# Reading the interface of a minibinder against a phage tail protein

The starting design is a 90-residue helical minibinder that rests mainly its third, fourth and fifth helices against a phage tail protein, or possibly one domain of it.

Target sequence: MKNLKTALLTPSANILACQLFGANVSIRQLTLGELYDYEAKLKTLQDKNDAHATSLLGAELVLSAIVDETGAAIPAEQLPTADELLRAHANTALLDASLLVQRHSYGTLEEAQKN

Starting binder: MSDKLILNILDVLYRYRSDPKKTDPDDLLDEVREVAKKYASPKDLKILLKKISINRKSKLDLPVVIFHFHEIAAKNSDSDKVKSEILRYL

Backbone model:
């Protein structure tokens, strides 16, 4: 017996099979709260910050979106750290990954146009 | 799109992301239009005005509009240096 509060907090899964960093993965949509938290942290880092901390934050956002095919969390030891991603990949790969994760969460301009 | 155009668009996006008094997405779109009028070729101006119109008609929230223009900038840049700037502020 699920109560109404639990039902309202249980979103429909919207899992995207995609490629990040050359690997086949699944990503979830980030919640609005997660995106707001990310934006607040980004603003703080940008005000006083080096590019390294901002890049780490972006990589952590991407990693947080990676799930298994059912939408379940992947154990942390099966994922690289943000620092490992920054050491392994060029900025263009990081940019492409960040765009794809955020696009899946925010929607495309083409989808916005239909509304 | 030229590096100069893209970097000036990114400057607008950064100011709207970093300044809590800048909350109106229509004001952001107006500033992007002025950058486009100043720096874009006629072809690129046409593209940007269309994207601006879509964002305005769709009544999108500020973070969504900022994201869409980061994506436009990334898709239209051939410069690794410019792409690094986009990543820094995305």
């Amino acid at each position: 017996m699920k109560n109404l509060k639990t039902a309202l907090l249980t979103p429909s899964a919207n899992i995207l099979a995609c490629q990040l960093f050359g690997a086949n993965v699944s990503i979830r949509q980030l919640t609005l709260g997660e995106l707001y938290d990310y934006e607040a942290k980004l603003k703080t880092l940008q005000d006083k910050n080096d590019a390294h901390a901002t890049s780490l934050l972006g990589a952590e956002l991407v990693l947080s979106a990676i799930v298994d095919e059912t939408g379940a969390a992947i154990p942390a030891e099966q994922l690289p750290t943000a620092d490992e991603l920054l050491r392994a990949h060029a900025n263009t790969a990081l940019l492409d990954a960040s765009l794809l994760v955020q696009r899946h969460s925010y929607g495309t301009l083409e989808e916005a146009q239909k509304n | 799109m030229s590096d100069k155009l893209i970097l000036n668009i990114l400057d607008v996006l950064y100011r709207y992301r970093s300044d809590p008094k800048k909350t109106d997405p229509d004001d952001l779109l107006d500033e992007v239009r002025e950058v486009a009028k100043k720096y874009a070729s006629p072809k690129d101006l046409k593209i940007l005005l269309k994207k601006i119109s879509i964002n305005r008609k769709s009544k999108l929230d500020l973070p969504v509009v900022i994201f869409h223009f980061h994506e436009i900038a990334a898709k239209n840049s051939d410069s690794d240096k410019v792409k690094s700037e986009i990543l820094r502020y995305l």

All structures and changes in binding described here come from computation, not experiment.

On binder helix 4, F67 lies against target L99, Q102, R103 and Y106, while E71 pairs with target R103. Helix 3 puts I54 against target L109 and Q113, and helix 5 sets L87 against target N91, L94 and L95. Below, residues are the binder's unless marked as the target's. Each mutant is compared with the baseline, meaning the best design so far.

## K83E

In the K83E mutant, predicted recognition of the target is far poorer. K83, on helix 5, leans on target L95, and with glutamate there the binder finds no reliable placement. Lysine's long hydrocarbon stem probably covers the leucine, whereas the shorter glutamate brings a charge close to it.

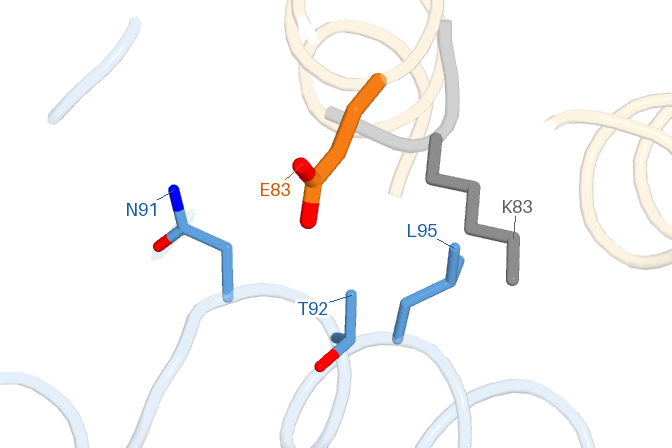
K83E beside target N91, T92 and L95, with the old side chain gray, the new one orange and target residues blue. Only one of the repeated predictions is pictured each time, with dashes for its possible hydrogen bonds; some don't hold up in repeat predictions, and the text doesn't count them.

## K51I/H68S

The binder bearing K51I/H68S is predicted to stick far worse than the baseline. Both original residues touch target L109, and H68 also hydrogen-bonds to the backbone of target G107. Serine may be too short to replace histidine, but the mutant has no dependable pose, and neither edit can be blamed alone.

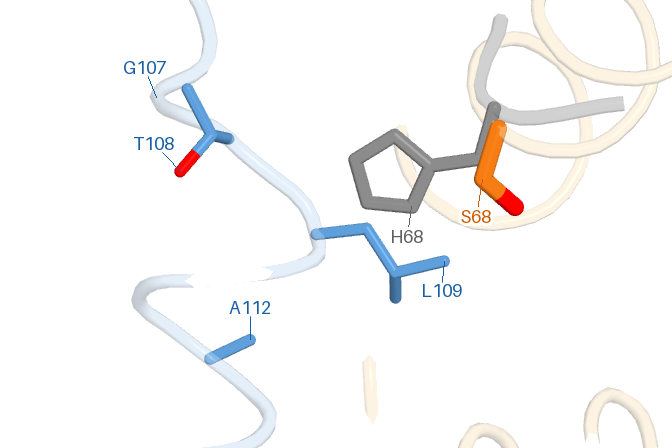
H68S with target G107, T108, L109 and A112.

## L60E/H68N

L60E/H68N is expected to render the binder far less potent. Loop residue L60 normally contacts target A112, close to where H68 binds. No convincing complex emerges, perhaps because a charge replaces a nonpolar contact just as position 68 loses its ring.

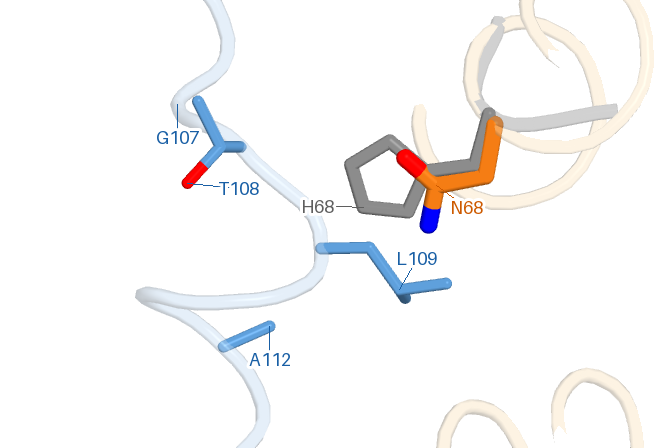
H68N, laid onto the earlier design's pose, with target G107, T108, L109 and A112.

## K51A

All told, the K51A mutant is computed to bind far more strongly. The helix 3 lysine lies against target L109, which alanine only grazes. I54 gains contact with target A112, although H68 loses its bond to target G107. Removing a long, charged side chain may let the helix settle better around the leucine. K51A is carried forward.

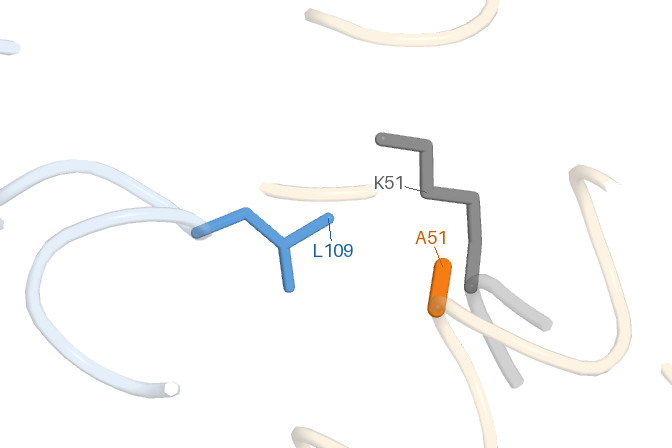
K51A next to target L109.

## T23N

When T23N is modeled, the complex is essentially unaffected. Neither side chain makes lasting contact with the target from this loop, and the baseline keeps threonine.

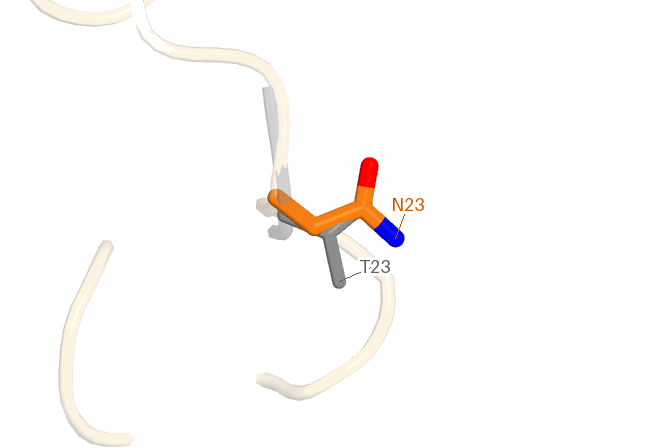
T23N, with no target residue near enough to draw.

## I54L

The I54L edit seems to hurt predicted binding badly. Isoleucine touches target L109, A112 and Q113, while leucine misses the alanine. S58 also loses its hydrogen bond to the backbone of target A112, and H68 regaining its bond to target G107 does not compensate. The two side chains are isomers, so shape is the likely issue.

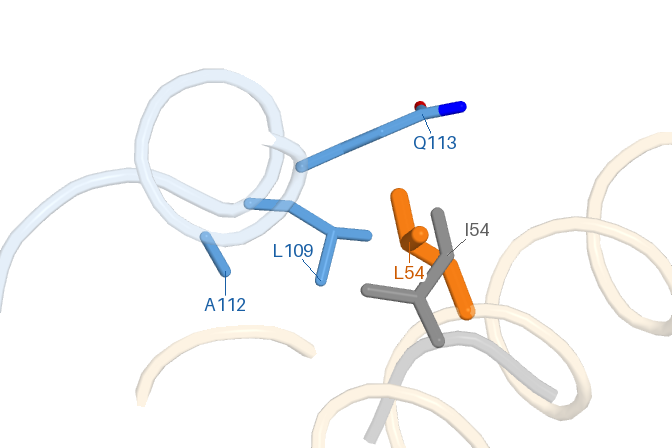
I54L against target L109, A112 and Q113.

## S18Y/I54M

With S18Y/I54M, modeled recognition is much poorer. Loop residue S18 touches target K43 and bonds to it through its own backbone. Tyrosine instead reaches target L42, L45, Q46 and D47 and hydrogen-bonds to target T54, while Y14 and Y89 lose target Q46. On helix 3, methionine retains only target Q113. The binder appears to shift, and tyrosine's new contacts may come at the expense of a better fit elsewhere.

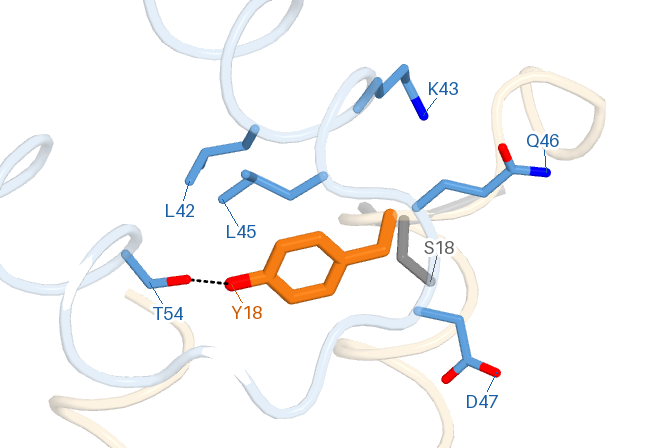
S18Y, with the old binder laid onto the new pose, among target L42, K43, L45, Q46, D47 and T54.

## F67L

The binder bearing F67L is expected to hold the target far less well than the baseline. Leucine keeps target Q102 and Y106 and picks up target L109, but gives up target L99 and R103. Helix 3 suffers too: I54 loses target L109 and Q113, and S58 loses its hydrogen bond. The broad aromatic ring plausibly sets the position of both helices.

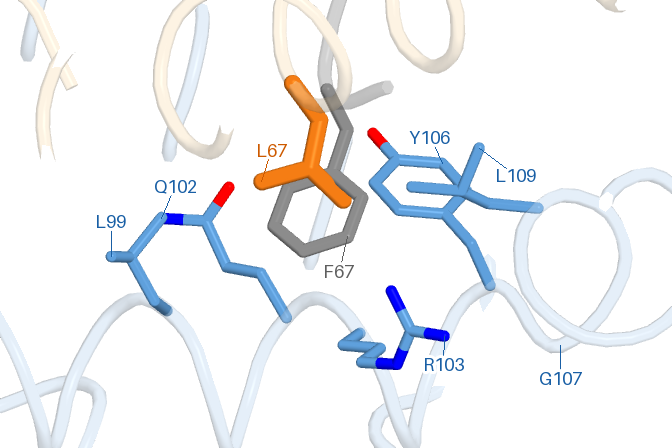
F67L among target L99, Q102, R103, Y106, G107 and L109.

## I54F

By prediction, I54F leaves the binder much less potent. Phenylalanine touches the same target residues as isoleucine, yet S58 again loses its bond and H68 comes off target T108. Taken with leucine and methionine, this suggests that the site prefers isoleucine's compact, beta-branched shape to hydrophobic bulk in general.

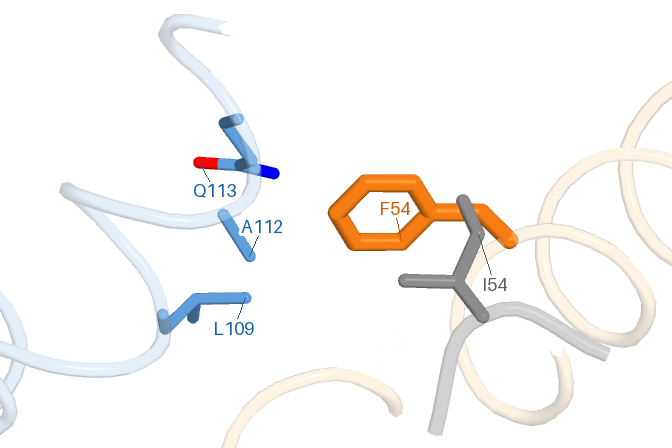
I54F against target L109, A112 and Q113.

## S58E/K83L

Overall, the S58E/K83L mutant is predicted to bind more weakly. Glutamate still touches target A112, but trades serine's bond to that backbone for one to target N115. L83 preserves the contact with target L95. The lost backbone bond is a reasonable suspect, though the edits are not tested separately.

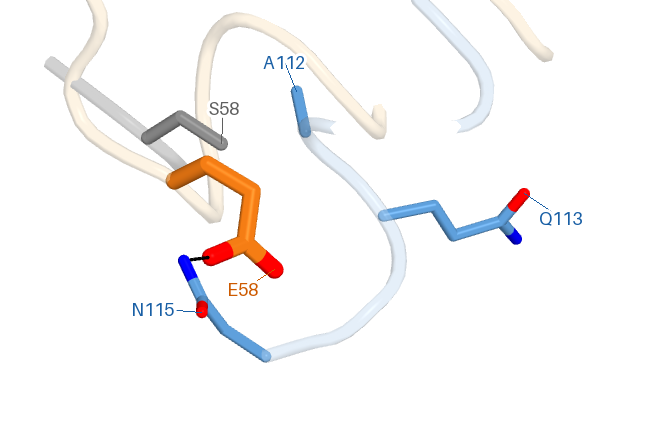
S58E near target A112, Q113 and N115.

## E71Y

When E71Y is modeled, the complex is destabilized. Tyrosine contacts target L99 and R103 and hydrogen-bonds to the arginine, but glutamate's salt bridge is gone. Charge pairing here seems worth more than extra packing, even with I72 and A74 also gaining contacts.

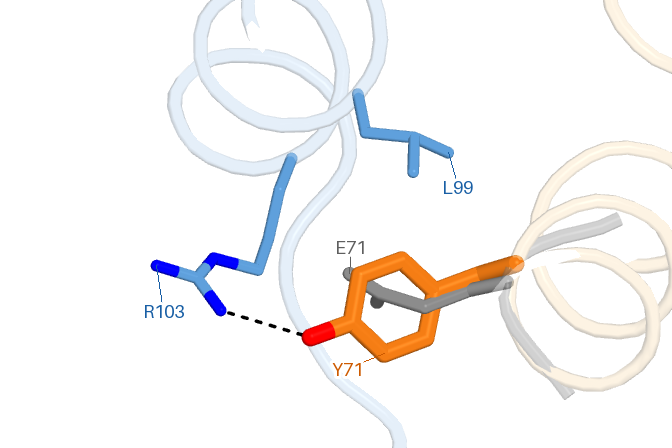
E71Y with target L99 and R103.

## S41N

The S41N edit seems to do next to nothing for computed binding. This loop position has no consistent target contact before or after, and the edit is not kept.

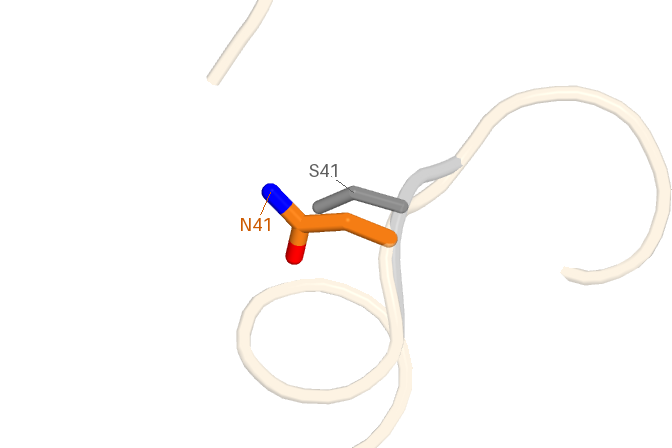
S41N, with no target residue within drawing range.

## S18I/S77T

In the S18I/S77T mutant, predicted recognition is better. Isoleucine gives up the backbone bond to target K43 and only brushes target K43, Q46 and D47. Loop position 77 makes no steady contact either way, so the contacts do not explain the gain. Both edits join the baseline.

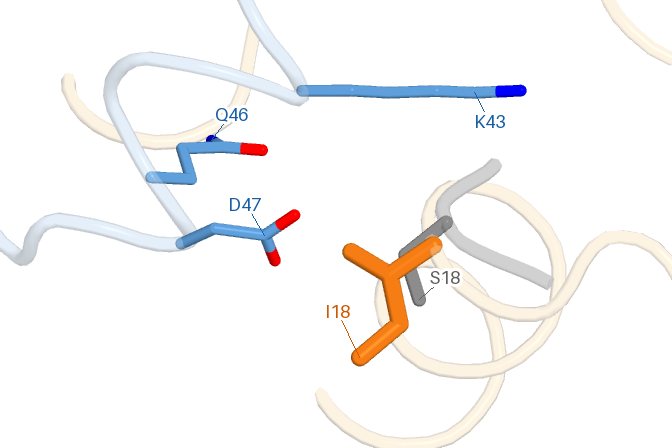
S18I near target K43, Q46 and D47.

## K50Y/N55Y

The binder bearing K50Y/N55Y sticks far worse than the baseline in the model. Both helix 3 positions originally just skim the target. Y50 now hydrogen-bonds to target Q113 and Y55 rests on target L109, but R17 loses target L42, E71 stops packing against target R103, and K75 approaches that like-charged arginine. The added bulk may tilt the binder unfavorably.

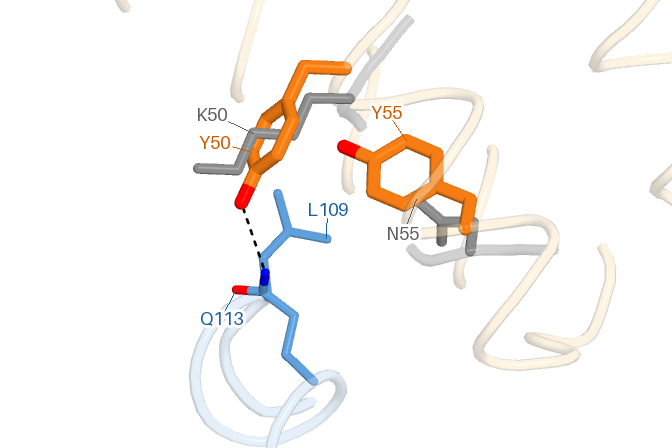
N55Y and K50Y with target L109 and Q113.

## I66R/Y89Q

I66R/Y89Q is predicted to make the binder more potent. I66, on helix 4, has no stable target contact, whereas arginine forms a salt bridge with target E39. R17 leaves target E39 and L42 for a salt bridge with target D47 and a hydrogen bond to target Q46, despite nearing the positive target K43. Position 89 stays in glancing contact with target L42 and Q46. The new charge pairing may explain the gain, though neither edit is isolated. Both are carried forward.

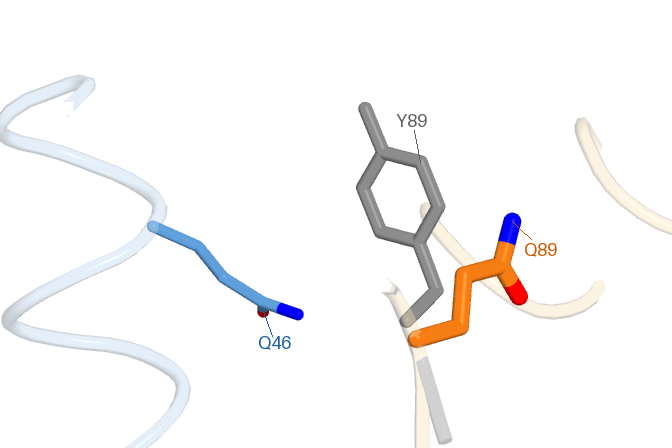
Y89Q beside target Q46.

## R17S/L90Y

All told, the R17S/L90Y mutant is computed to bind far more weakly. Serine loses arginine's bonds to target Q46 and D47. At the C terminus, tyrosine keeps the backbone bond to target Y38, but loses the one to target Q102, which it now just leans on, and leaves target L99. Either set of losses could account for the drop.

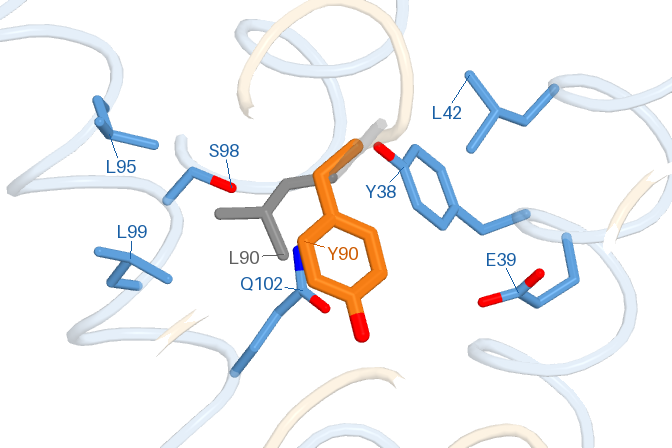
L90Y among target Y38, E39, L42, L95, S98, L99 and Q102.

## S18I/K51A/I66R/S77T/Y89Q

The best design overall combines these five edits. It is predicted to bind far better than the start, with a confidently modeled interface.

Final binder: MSDKLILNILDVLYRYRIDPKKTDPDDLLDEVREVAKKYASPKDLKILLKAISINRKSKLDLPVVRFHFHEIAAKNTDSDKVKSEILRQL

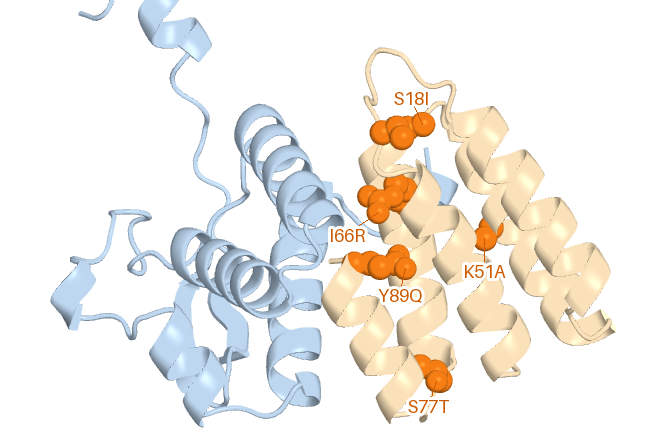
The final complex, with the target pale blue, the binder pale orange and side chains that differ from the start as orange spheres.

## What this target wants

The predictions favor a closely fitted nonpolar core: an aromatic F67 spanning target L99 to Y106, and isoleucine at 54 against target L109, A112 and Q113. Nearby, they favor a small residue at 51, and designs that keep S58 and H68 bonding to the target's backbone. K83, L87 and L90 cover the target's leucine-rich helix, although L87 is never varied.

Around that core, the preferred designs match charges, with E71 facing target R103, R66 facing target E39 and R17 facing target D47. The evidence for 17, 58, 66, 68 and 90 comes only from paired edits, so it is less certain.

The models argue against reshaping 54, shrinking 67, putting glutamate at 83, swapping the salt bridge at 71 for packing, or adding tyrosines at 50 and 55 together. Several mutants gain contacts yet lose predicted affinity, so judge each new contact by what it displaces.